Researcher: The target is 2-aminomuconate deaminase from Enterobacterales: MTSLKRINYPQLPTPGGPYVHAVRHGDLLYVSGLTAFATEAQGQAAAQQTQAILEQLATIAAEEGTNLKALIKIGVFLTDIAALPAVRPVLFDYFDGALPACSLMAVSALFSPQVSVEIEAIMAL

The starting nanobody, numbered sequentially along its chain, is: QVQLVESGGGLVQTGDSLRLSCAASGRTDEVSAYGWFRQAPGKERELVAAIGAYSGKTYYADFAKGRFTISRDNAKNMLYLRMSSLKPEDTAVYYCAAMVDGIDYRDEEEYDYWGQGTQVTVSS

Co-folded model of the target and the binder:
């Protein structure tokens, strides 16, 4: 029976609800939806919010001894699909050829009106 | 459309330093990476250095490591290549390039927009 390890990373903003930053099960890490909330990018344009989220993911990966090339799948949630052209080049840049599986969609709202991008992820360890 | 204009080339002596500049304009918000390439007479164009437009992550060809530095001024949409300890074999036309939706920063075929090039000549 493989145990679950529930992890918060002190380098990231404290979770604001009933969740942890990530759960490890076997060789997989399941990362909660990250946002720019409580970062310098909060309330800024979708590109800056996306960059702040990817920096958080990169921090998690480094803490786990890997990098963003270990991303298996991401979910990208936008409050406005018109932001997609601004988000796309940020993702290409940070993934640097190691593209994960991806679902991207627009939703009616996220946690705060100052949050326009949320990204969840599954990462190999 | 992205427009790229290089400047700063010229004739220099072995051992000199030189800084190339590239002004980017147009739809630069769609660019994921920038690169410097060079082409010597009779040779294939080759990567010199590349930089992620948002991440700032850099890649260097082996011949450039320790001698060349790629950098970017996001506010001015300027890309730079500082070259030091120049050698005659660095003589080439240097090109600025931009990638949109590309996968591999080192792959010349992934770059969508190119400047006209600037000549660098390093004499003995």
């Amino acid at each position: 029976m493989t145990s679950l390890k529930r992890i918060n990373y002190p380098q990231l903003p404290t979770p604001g609800g009933p969740y942890v930053h990530a759960v490890r099960h076997g060789d997989l890490l399941y990362v909660s939806g990250l946002t720019a909330f409580a970062t310098e990018a909060q309330g800024q344009a979708a590109a800056q919010q996306t960059q702040a989220i990817l920096e958080q993911l990169a921090t998690i990966a480094a803490e786990e001894g890997t990098n963003l090339k270990a991303l298996i799948k991401i979910g990208v949630f936008l409050t406005d699909i018109a932001a997609l052209p601004a988000v796309r080049p940020v993702l290409f840049d940070y993934f640097d050829g190691a593209l994960p599986a991806c679902s991207l969609m627009a939703v009616s709202a996220l946690f705060s009106p100052q949050v326009s991008v949320e990204i969840e992820a599954i990462m190999a360890l | 459309q992205v427009q790229l204009v290089e400047s700063g080339g010229g004739l220099v002596q072995t051992g000199d330093s030189l800084r190339l500049s590239c002004a980017a304009s147009g739809r630069t918000d769609e660019v994921s990476a920038y690169g410097w390439f060079r082409q010597a007479p009779g040779k294939e164009r080759e990567l010199v250095a590349a930089i992620g437009a948002y991440s700032g992550k850099t890649y260097y060809a082996d011949f450039a490591k320790g001698r060349f530095t790629i950098s970017r001024d996001n506010a001015k949409n300027m890309l730079y290549l500082r070259m030091s300890s120049l050698k005659p074999e660095d003589t080439a036309v240097y090109y600025c390039a931009a990638m949109v939706d590309g996968i591999d920063y080192r792959d010349e075929e992934e770059y969508d927009y190119w400047g006209q090039g600037t000549q660098v000549t390093v004499s003995s």

Modeller: All structures and binding effects here are predicted by computation, not measured.

Researcher: True or false: Gly52→Leu with Tyr59→Leu weakens the binder.

Modeller: True, predicted binding falls sharply. In CDR2, Gly52 grazes target Asp93, while Tyr59 has no steady contact. The candidate has no reliable pose; leucine at 52 may crowd the interface, but either replacement could be responsible.

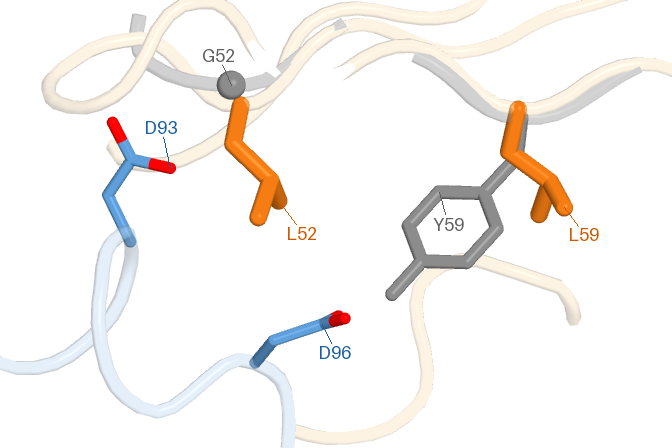
Gly52→Leu and Tyr59→Leu overlaid on the parent's pose near Asp93 and Asp96, with old side chains gray, new ones orange and target residues blue. Each close-up shows one of several predicted models, with close polar atoms joined by dashes; some don't hold up in repeat predictions, and the text doesn't count them.

Researcher: Should Ser32→Asp with Gly102→Tyr keep, gain or lose binding?

Modeller: It is likely to lose heavily. Ser32 in CDR1 rests against target Pro89, Phe92 and Asp93; Gly102 in CDR3 brushes Phe92. No convincing pose remains. Aspartate might repel Asp93, or tyrosine might not fit.

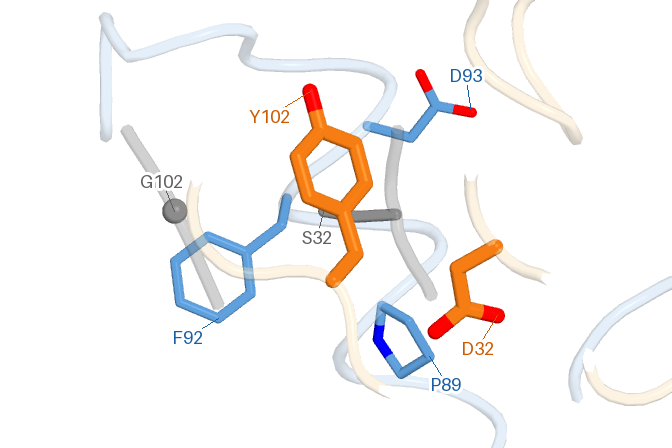
Ser32→Asp and Gly102→Tyr with target Pro89, Phe92 and Asp93.

Researcher: Do Tyr59→Phe and Asp101→Leu compromise recognition?

Modeller: Yes, predicted recognition worsens. Position 59 still lacks steady contact. In CDR3, Asp101 lies against target Phe92, whereas leucine meets Arg88, and binder Ser32 loses contact with Asp93. Removing a negative charge near that arginine may contribute.

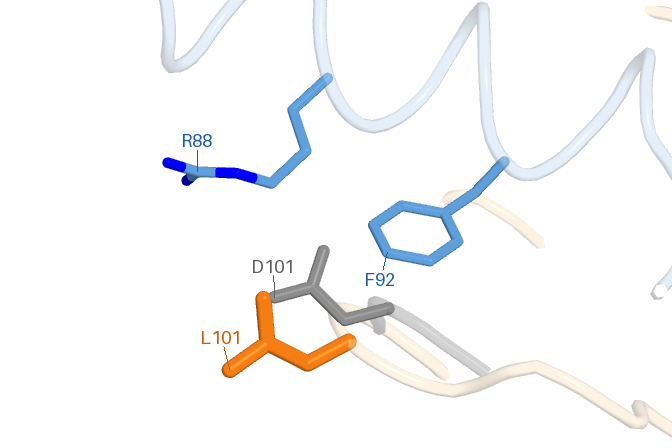
Asp101→Leu with target Arg88 and Phe92.

Researcher: Do Ser32→Asn and Tyr54→Asn make a weaker binder?

Modeller: Yes, much weaker in prediction, with no dependable pose. In CDR2, Tyr54 makes backbone hydrogen bonds to target Gln51 and Asp93 and covers Pro89, Val90 and Asp93. Asparagine probably cannot match its ring, though Ser32's neighbouring contacts are also at stake.

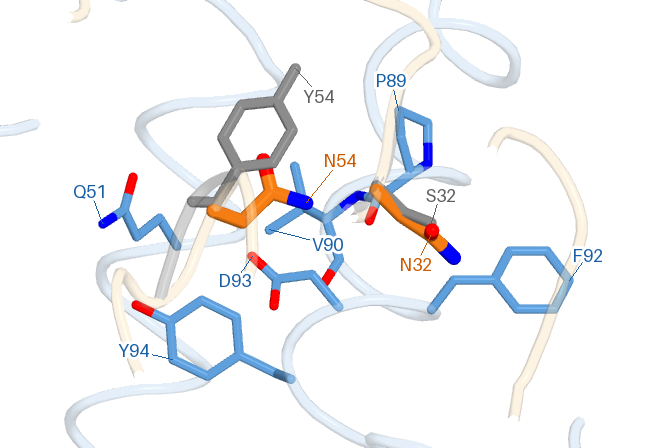
Ser32→Asn and Tyr54→Asn overlaid on the parent's pose near target Gln51, Pro89, Val90 and Asp93.

Researcher: Say we introduce Asp101→Glu and Ile103→His. Gain, loss or no real change?

Modeller: A predicted gain, making this the parent. Glu101 keeps contact with target Phe92 and adds a salt bridge to Arg88, presumably through its longer reach. In CDR3, His103 retains isoleucine's packing on target Leu99 but loses the packing and backbone hydrogen bond with Gly97. The bridge may outweigh that, though neither replacement is isolated.

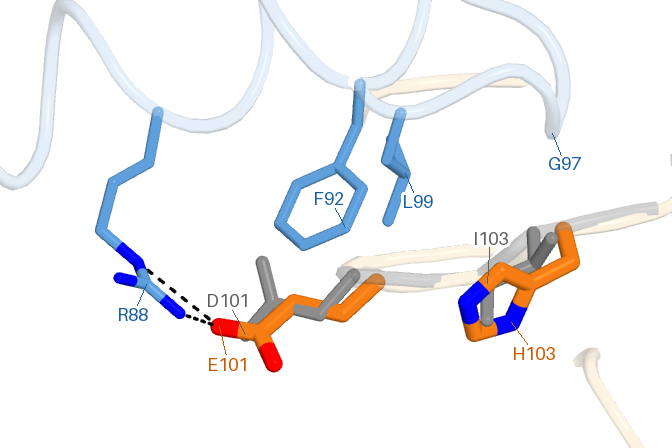
Asp101→Glu and Ile103→His with target Arg88, Phe92, Gly97 and Leu99.

Researcher: True or false: Ser32→Phe with Tyr54→Asn weakens binding.

Modeller: True, the modelled loss is large, and the pose becomes uncertain. Both parent residues sit against target Pro89. Added bulk at 32, the missing ring at 54, or both could disrupt that fit.

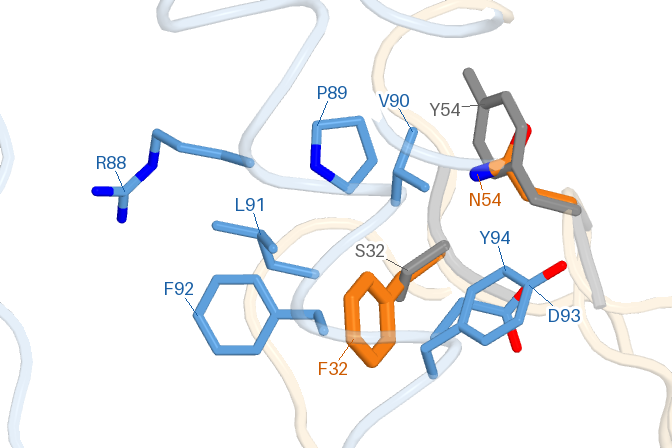
Ser32→Phe and Tyr54→Asn overlaid on the parent's pose near target Pro89, Val90 and Asp93.

Researcher: Is Gly102→Leu expected to keep, gain or lose binding?

Modeller: It is expected to gain, and becomes the parent. Glycine only skims target Phe92; leucine packs against Phe92, Asp93 and Asp96. It apparently fills vacant space beside the aromatic ring, enough to offset binder His103 losing its packing on Leu99.

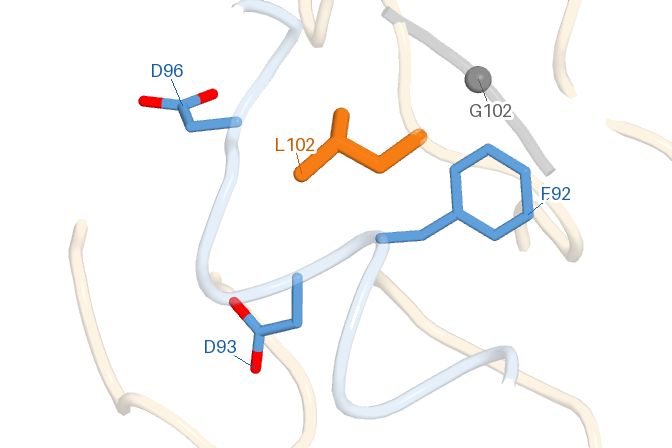
Gly102→Leu with target Phe92, Asp93 and Asp96.

Researcher: Do Ser32→Arg and Tyr54→Asn compromise recognition?

Modeller: Yes, severely, the prediction says. Both parent residues contact target Pro89 and Asp93, and the candidate finds no credible pose. Arginine could in principle pair with Asp93, but may lack room, and the tyrosine ring is gone too.

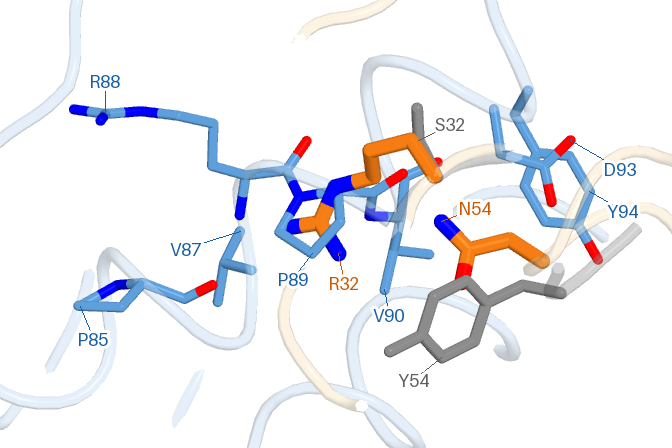
Ser32→Arg and Tyr54→Asn overlaid on the parent's pose near target Arg88, Pro89, Val90 and Asp93.

Researcher: Is the binder weaker with Ser32→Gly and Gly52→Val?

Modeller: Yes, far weaker as modelled, without a trustworthy pose. Glycine removes the serine side chain beside target Pro89, Phe92 and Asp93, while valine adds branching near Asp93. Either could matter.

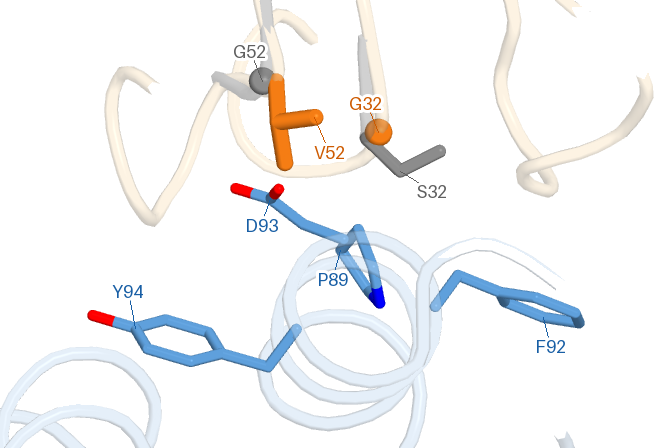
Ser32→Gly and Gly52→Val overlaid on the parent's pose near target Pro89, Phe92 and Asp93.

Researcher: Suppose we make Tyr59→His and His103→Met. Gain, loss or no real change?

Modeller: A computed gain, and both carry into the parent. Tyr59 by now hydrogen-bonds to target Asp96, and histidine preserves that bond. His103 only grazes its neighbours, whereas methionine packs against target Leu99. That hydrophobic match plausibly helps, but histidine at 59 may share the credit.

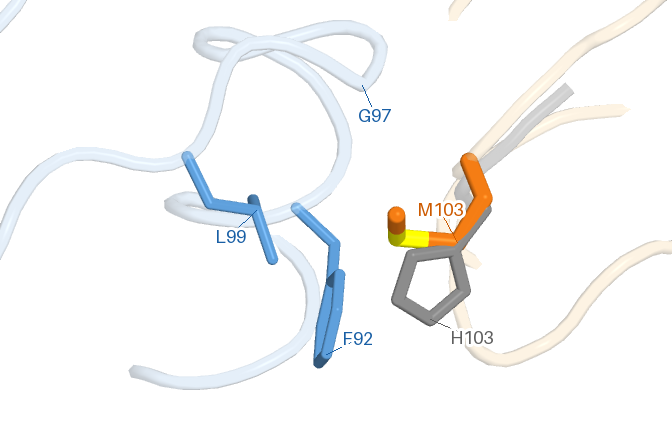
His103→Met with target Phe92, Gly97 and Leu99.

Researcher: True or false: Asp29→Asn weakens binding.

Modeller: False; predicted binding barely shifts, so the parent stays. This CDR1 aspartate brushes target Pro89, and asparagine brushes Pro85 and Pro89. Its charge seems unimportant at the interface's edge.

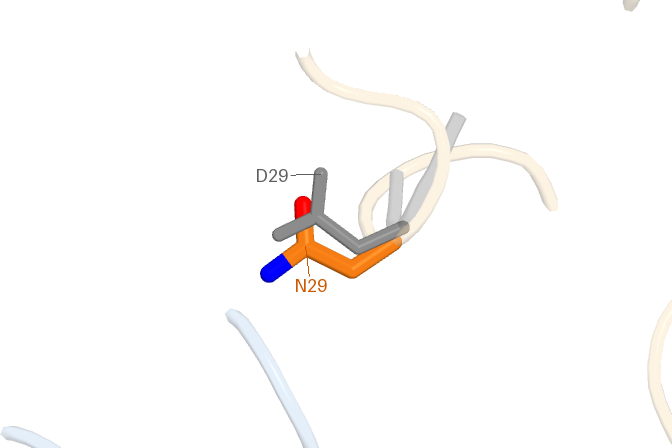
Asp29→Asn, with no target residue close enough to be drawn.

Researcher: Would Glu101→Ser with Leu102→Gly keep, gain or lose binding?

Modeller: A large loss is likely. Ser101 still touches target Phe92 but forfeits the Arg88 salt bridge. Gly102 trades leucine's packing on Phe92, Asp93 and Asp96 for a glancing contact with Phe92. Both losses probably count.

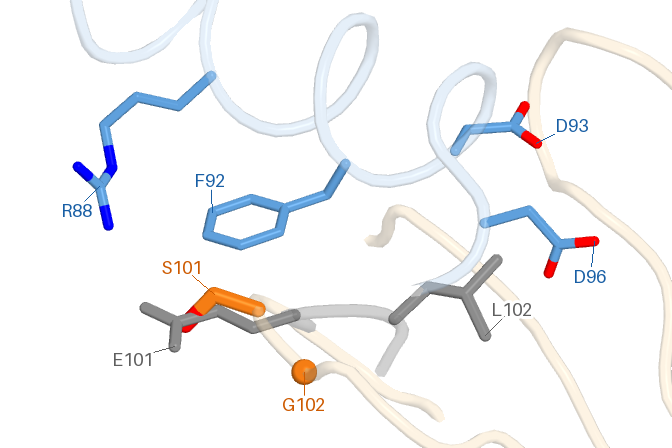
Glu101→Ser and Leu102→Gly with target Arg88, Phe92, Asp93 and Asp96.

Researcher: Do Ser32→Arg and Val100→Glu compromise recognition?

Modeller: Yes, predicted recognition suffers greatly, and no clear pose emerges. Ser32 packs against target Phe92, which Val100 in CDR3 only skims. Two charged side chains there may fit poorly, though their effects cannot be separated.

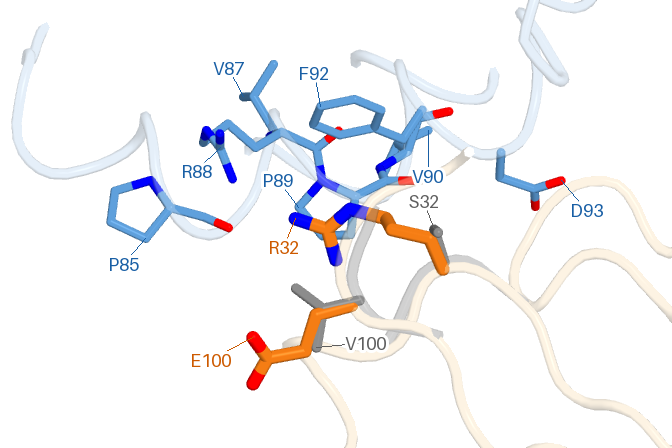
Ser32→Arg and Val100→Glu overlaid on the parent's pose near target Arg88, Pro89, Phe92 and Asp93.

Researcher: Do Ser32→Glu and Tyr54→Pro give a weaker binder?

Modeller: Yes, much weaker by prediction, with the pose unresolved. Glutamate could bring like charge near target Asp93. Proline lacks both the aromatic ring and a backbone NH, so could disturb Tyr54's packing and hydrogen bonding.

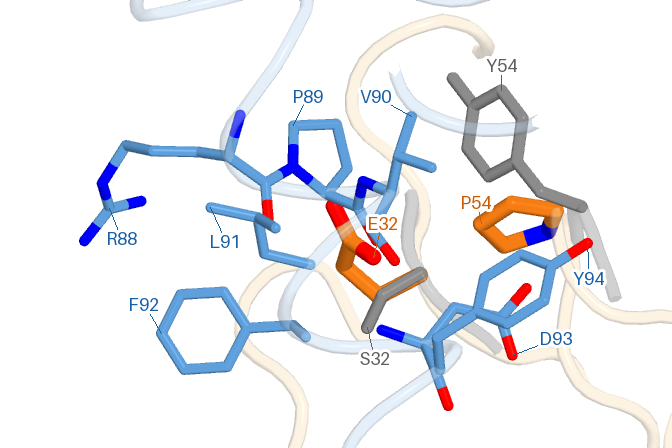
Ser32→Glu and Tyr54→Pro overlaid on the parent's pose near target Pro89, Val90, Phe92 and Asp93.

Researcher: Take Ser32→Arg alone. Gain, loss or no real change?

Modeller: A large predicted loss. This replacement suffices to leave the pose uncertain, suggesting that serine's niche against target Pro89, Phe92 and Asp93 is too tight for arginine. The earlier candidates containing it therefore say little about their other replacements.

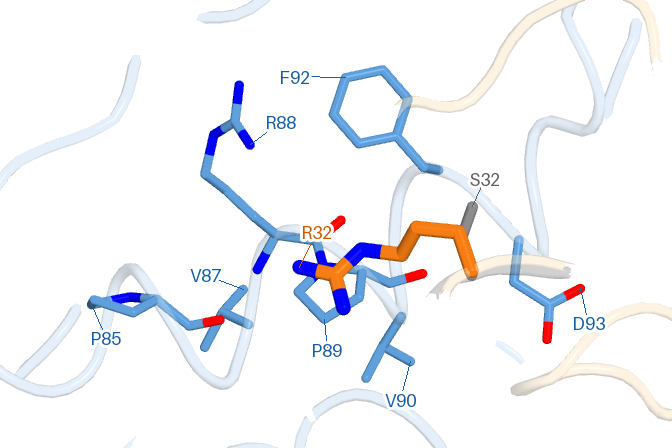
Ser32→Arg overlaid on the parent's pose near target Arg88, Pro89, Phe92 and Asp93.

Researcher: True or false: Ser55→Thr weakens binding.

Modeller: True, and greatly, as computed. Ser55 in CDR2 hydrogen-bonds to target Asp93 through both backbone and side chain, and touches Tyr94. Threonine keeps the hydroxyl yet yields no reliable pose; its extra methyl may upset that geometry.

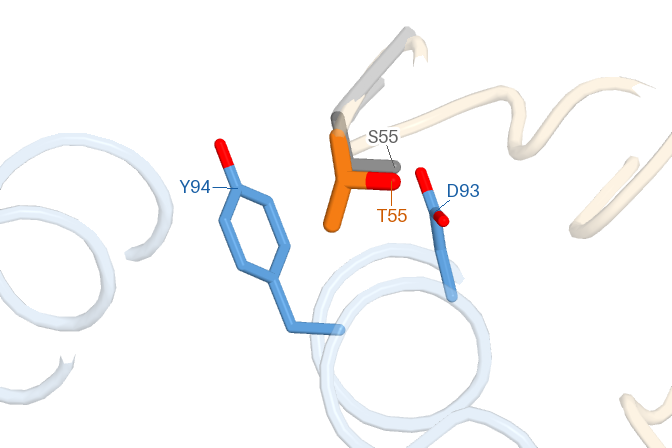
Ser55→Thr overlaid on the parent's pose near target Asp93 and Tyr94.

Researcher: Which design comes out best?

Modeller: The one carrying Tyr59→His, Asp101→Glu, Gly102→Leu and Ile103→Met, with a confidently modelled interface and far better predicted binding than the start: QVQLVESGGGLVQTGDSLRLSCAASGRTDEVSAYGWFRQAPGKERELVAAIGAYSGKTHYADFAKGRFTISRDNAKNMLYLRMSSLKPEDTAVYYCAAMVELMDYRDEEEYDYWGQGTQVTVSS

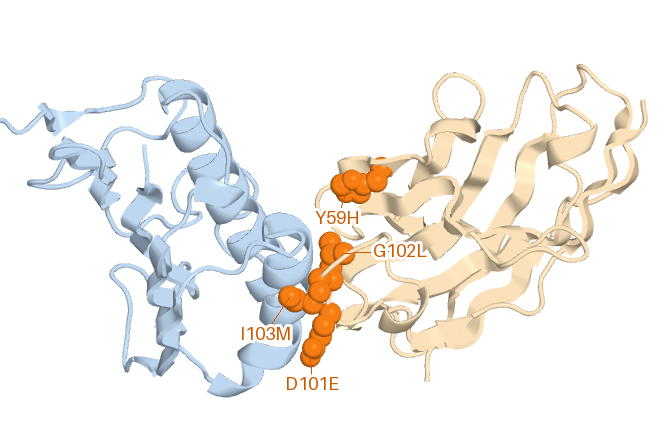
The final complex, with the target pale blue, the binder pale orange and side chains differing from the start as orange spheres.

Researcher: What does this target want from a binder?

Modeller: The predictions favor a close fit around its helical Asp93, hydrogen-bonded by binder Ala53, Tyr54 and Ser55. They favor small Ser32 and Ser55, and probably Gly52 and aromatic Tyr54, though those two only change alongside other replacements. Target Asp96 takes a salt bridge from binder Lys57 and a hydrogen bond from His59.

In CDR3, they favor glutamate at 101 reaching target Arg88, leucine at 102 against Phe92 and, less certainly, methionine at 103 against Leu99. They argue against arginine at 32 and probably other bulky or charged residues there, branching at 55, and stripping back the side chains at 101 and 102.